# Mutating a minibinder against an FHA domain-containing protein

The target was an FHA domain-containing protein from Chloroflexota.

Target sequence: MSCCAFYIVRCKRIRHNNMAGKHFIEDSEMAVTQFHRPDFRQEQRITNSLENPGVPTILEFELPNGKIFSISTEREILIGRRARREDPEVSLDLESVNGREHGVSRCHAMVAVTKGKLTIQDLNSLNHSLLNGQRLIPMKRYTLRDGDVLTVGMLSMQVRYVL

Starting binder sequence: QELTKPEEYMQMAEKYYEEFKEKGIELAGKEFSSLSQFIFQMQKLLPDAGIDINDPNFLEKAEKLLEKAQQ

The two are predicted to dock like this:
């Protein structure tokens, strides 16, 4: 069980509401009732760098225009875009850098600590993710290393560990 | 089947990545070791060339920039 399942369920519910309009019960998709993991609180503690010495406390995501997003690794990092206030919050919000035009999904990818290492996982995004040019198989975890280049949709970012 | 804009962009980027790599040339003086790094370097060039992602001719203009850069 993981926070990934929770984020996926929230993002699917939002998309369903947008397409279905009014009064449609988003929970009727039943995938929502196939519930995310109950240990949500414990996963926040798992990403704590004090419990995972090889995991940096901050990740930097550098855009081609030189903008840098600095994101704490204490929690899972949801990469995506928040188009409207009612959309779920994301940790790395690419809306301000034309994420939509670059084909970034609202819930595109997730960075998490798995077995003491940072991993990146494509959340079955519409336009896929690349890690150093390798297309990520949806939902599969890949080690995310210092200096890696992550591409989400059409947008590339350099990843840097900040210890 | 008709490709979406992101699919066309990625196919274009991969095509030029392989061509630059085969020719052993840098992209505007910048090295790259992967497709993702090639795309990152390409995306640095687009604003300097006045090429905007919101331009309806974005892909055509990006392709022309890459063609010129490999010459």

All structures and outcomes here were predicted by computation, and none has been tested experimentally.

## Helix 2 and its flanking loops

The first variant combined two binder mutations, S34→G and F40→Y. In the loop before helix 2, S34 rested against the target's N132, while F40, on the helix, lay across target residues L63, P64, S156, M157 and Q158. The variant ranked far lower than the starting design, and no reliable binding pose emerged. Glycine may have loosened the loop, or the tyrosine hydroxyl may have been hard to bury.

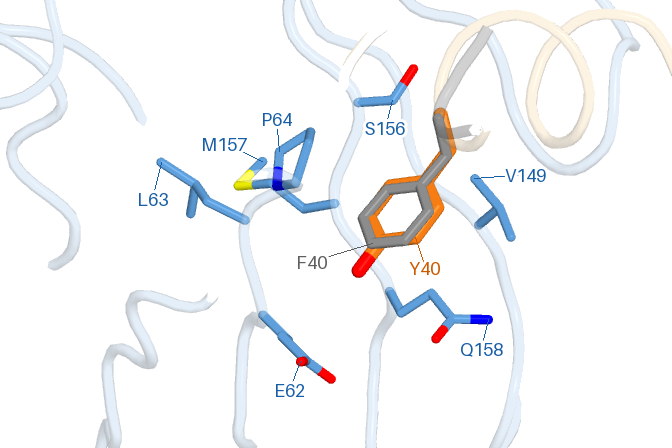
F40→Y, with the old side chain in gray, the new one in orange and target residues, including L63, P64 and M157, in blue. Dashes in these pictures mark polar contacts in a single prediction; the description keeps to bonds found in a majority of the models.

L35→Y enlarged a helix 2 leucine that touched the target's L130. This mutation alone ranked far lower. The binder could not be placed with confidence, perhaps because a bulky ring did not fit where leucine had met leucine.

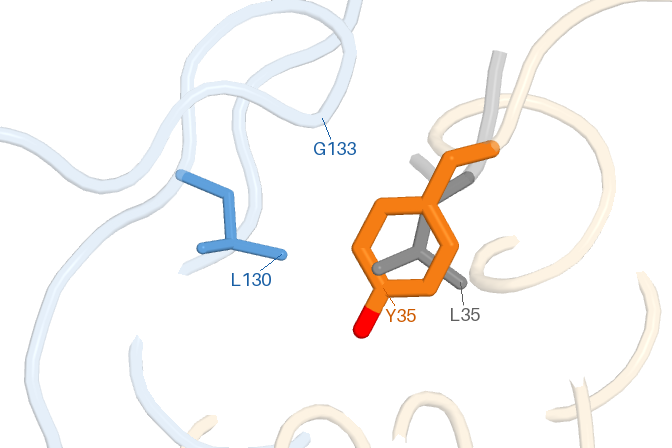
L35→Y beside target residues L130 and G133.

Next came Q37→I and N54→L. On helix 2, Q37 only grazed the target's V149, and the loop residue N54 leaned on the target's E101. The pair ranked far below the starting design. I37 still only grazed V149, and L54 found no lasting partner, so the added hydrophobic surface apparently bought no packing.

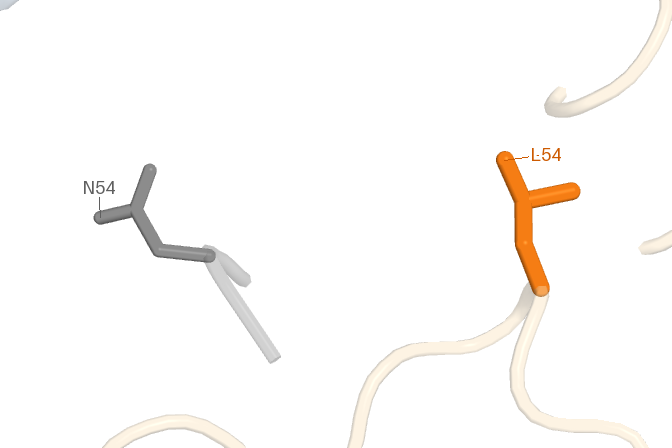
N54→L, with no target residue near enough to be drawn.

## Helix 1 and the surface around target M154

Y9→V and L35→A shortened two side chains: Y9 on helix 1, which met the target's M154, and L35, which met its L130. The ranking fell far lower, and the complex had no dependable predicted arrangement. Either smaller residue may have failed to reach its hydrophobic partner.

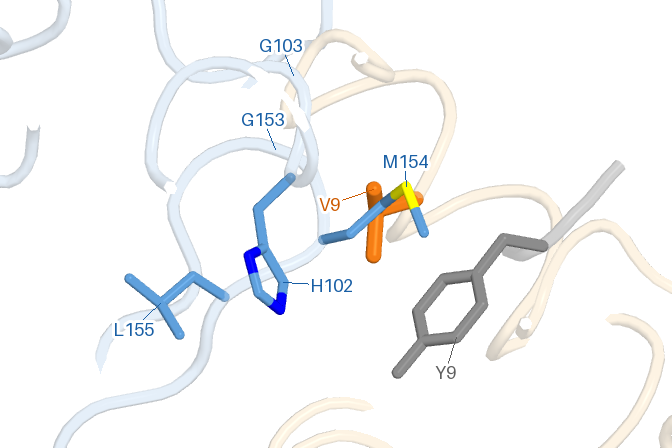
Y9→V near target residues H102, G153 and M154.

Y9→F removed only the hydroxyl from the ring lying against the target's M154. The variant ranked higher and became the best design so far. F9 kept the same contact, so no new partner explained the gain. A plausible reason is that a wholly nonpolar ring suited methionine, with no hydroxyl to strip of water.

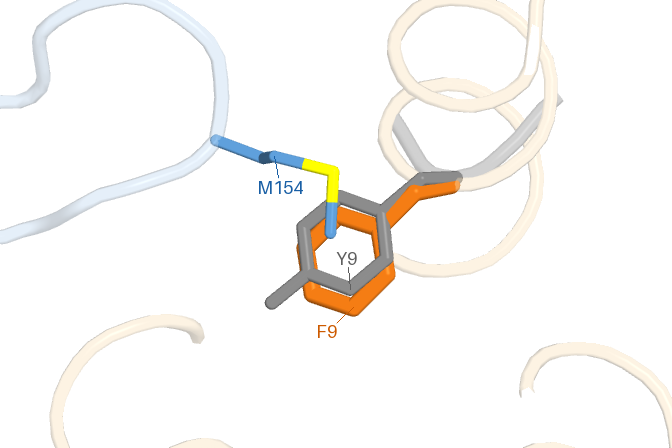
Y9→F against the target's M154.

With F9 carried forward, I39→L and I53→D were tried together. I39 on helix 2 brushed the target's L130, M154 and S156, while the loop residue I53 nestled among its N98, E101, H102 and M154. The result ranked far lower than the best design so far. L39 remained marginal, and D53 engaged only the target's H102, through packing and a hydrogen bond. Lost packing and a negative charge near E101 may have outweighed that bond, though L39 could share the blame.

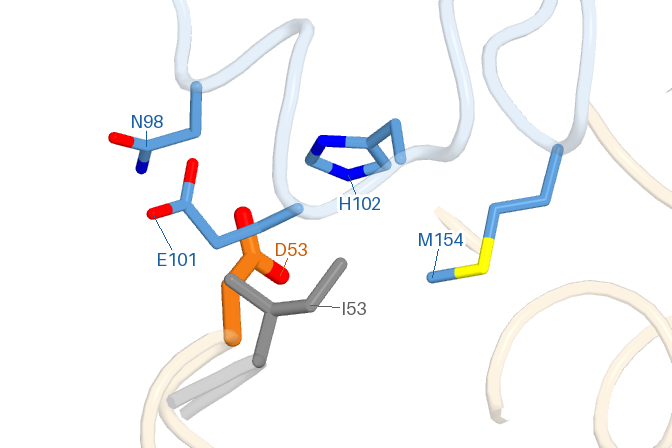
I53→D among target residues N98, E101, H102 and M154.

P6→L replaced a helix 1 proline that sat against the target's G103, N127 and M154. It ranked far lower. L6 touched target residues N127, G153 and M154, and the binder's Q37 gained packing on the target's V149, but binder residues M10 and L35 both lost the target's L130. The larger side chain probably shifted how the binder sat, at the expense of contacts elsewhere.

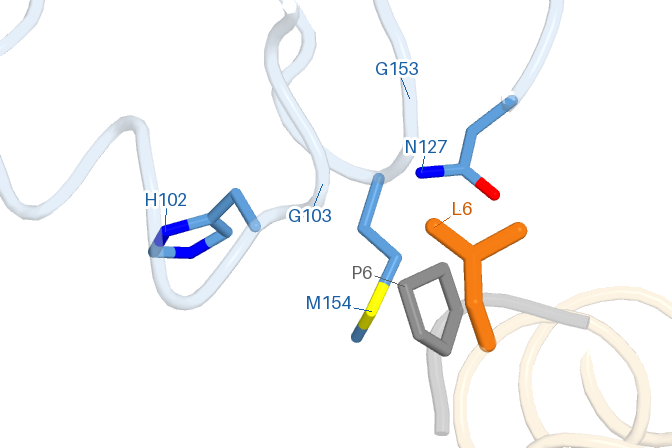
P6→L with target residues G103, N127, G153 and M154.

## Where both helices meet the target

K5→L and S34→N changed a helix 1 lysine that skimmed the target's E101 and M154, and the serine beside its N132. This variant ranked higher, and both mutations were kept. L5 and N34 had the same partners as their predecessors, so the contacts did not explain the improvement or show which mutation caused it.

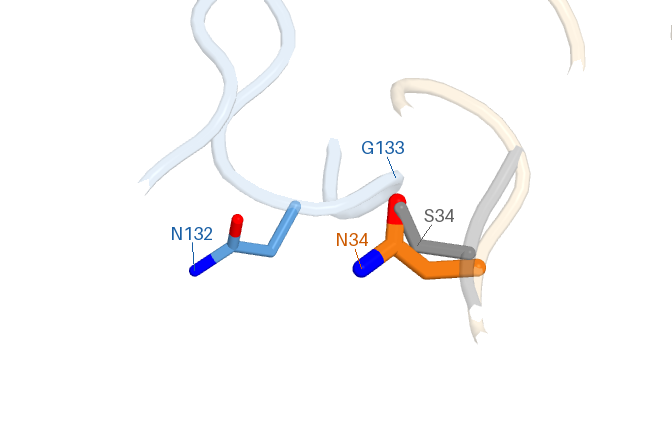
S34→N next to target residues N132 and G133.

S36→M and Q43→F made two polar positions on helix 2 hydrophobic. S36 packed against the target's N132 and V149 and hydrogen-bonded to its T151 and G133 backbone, while the serine's own backbone bonded to target S156. Q43 touched the target's P64 and bonded to its backbone at M154 and S156. The variant ranked far lower. The binder adopted a different pose, with M36 on the target's M154 and F43 lacking a stable contact. Those hydrogen bonds had probably helped hold the helix in register.

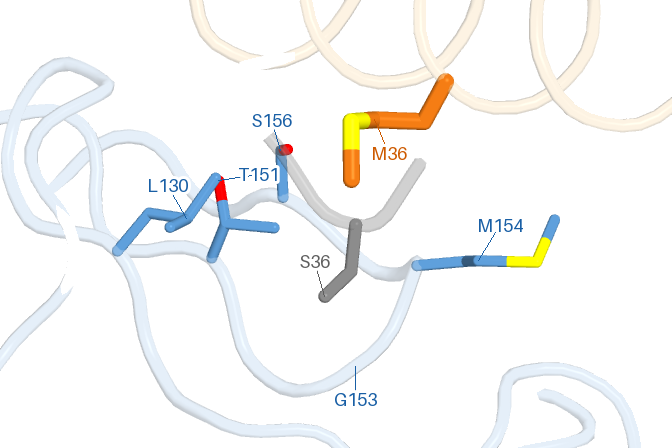
S36→M with target residues L130, T151, M154 and S156.

In the next variant, F9→R replaced the ring on the target's M154, and I39→L altered a residue lightly touching its M154 and S156. Together they ranked far below the best design so far. R9 still met M154 and hydrogen-bonded to the target's E101 backbone, while L39 stayed peripheral. However, the binder's P6 lost M154, its S36 lost the backbone bond to S156, and its I53 lost the target's N98. The new bond apparently could not offset this wider disturbance.

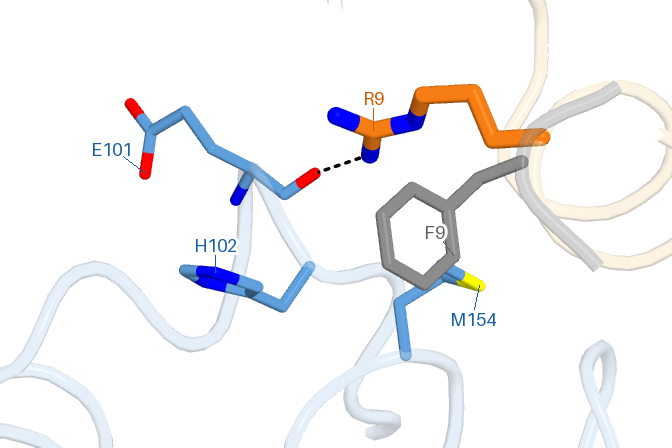
F9→R near target residues E101, H102 and M154.

Q43→N shortened the amide side chain that touched the target's P64 and bonded to its M154 and S156 backbone. It came with P47→V, at a helix 2 position with no consistent target contact. The combination ranked higher and became the best design so far. N43 preserved the glutamine's interactions, and V47 reached the target's N65. The binder's I39 also settled onto target T151, while its K44 left target P64. The shorter amide may have drawn the helix closer, or replacing proline may have steadied the helix while adding a contact.

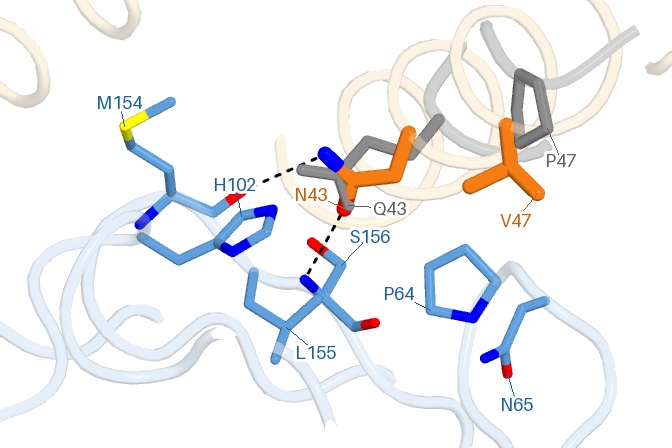
Q43→N and P47→V with target residues P64, N65, M154 and S156.

On that background, F40→M replaced the ring spanning the target's L63, P64 and S156 to Q158, and I53→K replaced the isoleucine against its N98, E101 and H102. This pairing ranked far lower. M40 no longer reached L63 or Q158, and K53 traded N98 for the target's M154. Flexible chains may have filled these sites less well than a flat ring and a branched hydrophobe, even with lysine near an acidic residue.

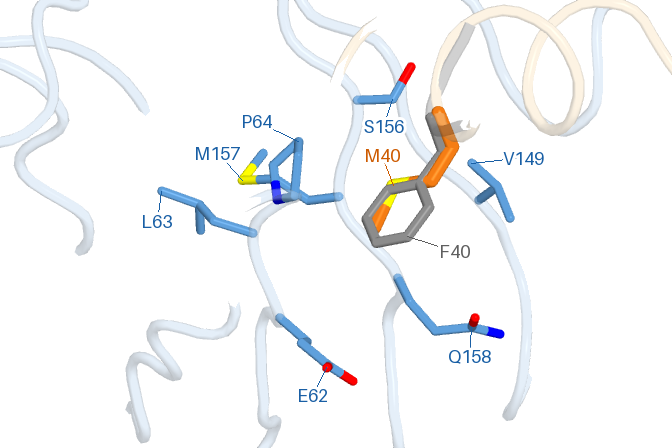
F40→M among target residues L63, P64, S156, M157 and Q158.

F9→L and N34→F removed a ring facing the target's M154 and introduced one at the loop position facing its N132. The variant ranked far lower, with no trustworthy pose to inspect. Leucine may have covered the methionine poorly, or phenylalanine may have been too bulky for the polar loop contact.

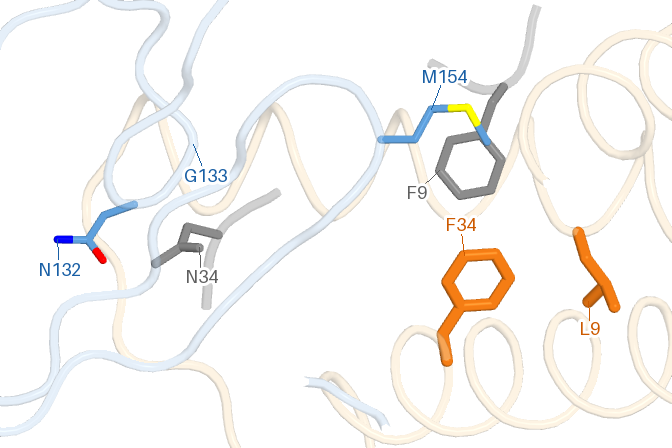
N34→F and F9→L with target residues N132, G133 and M154.

## The edge beside target E101 and M154

L5→M altered a helix 1 residue that by now packed against the target's M154. The ranking was essentially unchanged, and L5 was retained. M5 made the same contact, suggesting that either nonpolar chain could serve.

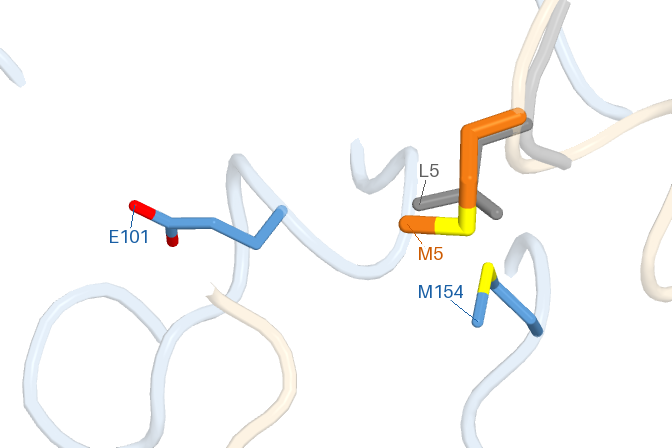
L5→M beside target residues E101 and M154.

L5→Q put a polar amide in place of that same leucine on the target's M154. It ranked about level with the best design so far, which again kept L5. Q5 only skirted the target's E101 and M154, while the binder's I39 gained packing on target S156. Close packing at position 5 therefore seemed to matter little.

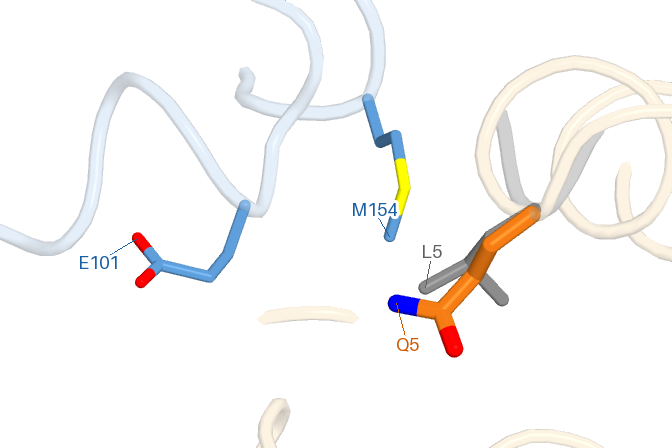
L5→Q beside target residues E101 and M154.

F9→L was then paired with I53→D, changing the ring on the target's M154 and the isoleucine on its N98, E101 and H102. The outcome was a far lower rank. L9 still touched M154, and D53 packed against N98 and H102, hydrogen-bonding to N98. The binder's M10 gained M154, but its P6 lost target residues N127 and M154, and its F58, on helix 3, lost M154 too. Disrupted packing around the methionine or an acid near E101 could have been responsible, as neither mutation was tried alone.

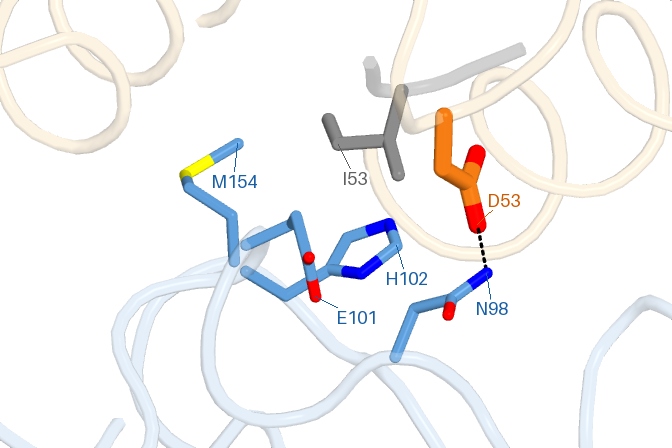
I53→D with target residues N98, E101, H102 and M154.

## The interface as a whole

The best design overall carried K5→L, Y9→F, S34→N, Q43→N and P47→V. It ranked far higher than the start, and its interface was predicted with confidence.

Final binder sequence: QELTLPEEFMQMAEKYYEEFKEKGIELAGKEFSNLSQFIFQMNKLLVDAGIDINDPNFLEKAEKLLEKAQQ

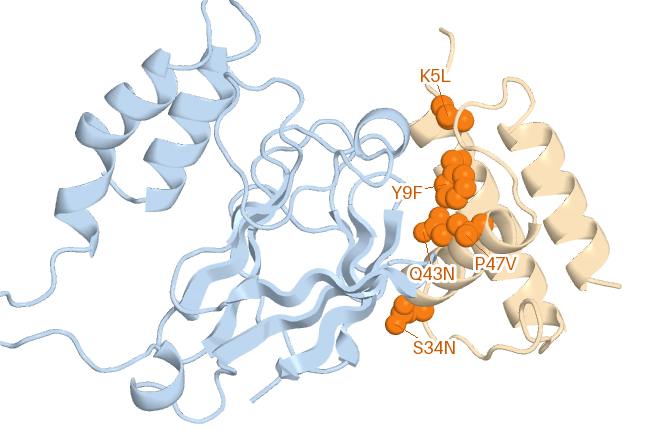
The final complex, with the target in pale blue, the binder in pale orange and side chains that differ from the start as orange spheres.

The predictions favored a binder that surrounded the target's M154 with nonpolar side chains, from binder positions 5, 6, 9 and 58. Single mutations supported compact proline over leucine at 6 and phenylalanine over tyrosine at 9, whereas position 5 accepted leucine, methionine or glutamine. Against the target's L130, leucine was strongly preferred to tyrosine at binder position 35.

The remaining preferences came from paired mutations and were less certain. On the binder, they pointed to asparagine at 34, a small hydrogen-bonding serine at 36, and an amide at 43 able to reach the target's backbone. Alongside these polar residues, they favored phenylalanine at 40 across the target's L63 and P64, valine at 47 beside its N65, and isoleucine at 53 against its N98, E101 and H102.

The predictions argued against a charge at binder positions 9 or 53, a smaller aliphatic residue at 9, and large hydrophobic replacements at 34, 36 or 43. They favored modest changes that preserved the hydrogen bonds of helix 2 and the packing around the target's M154.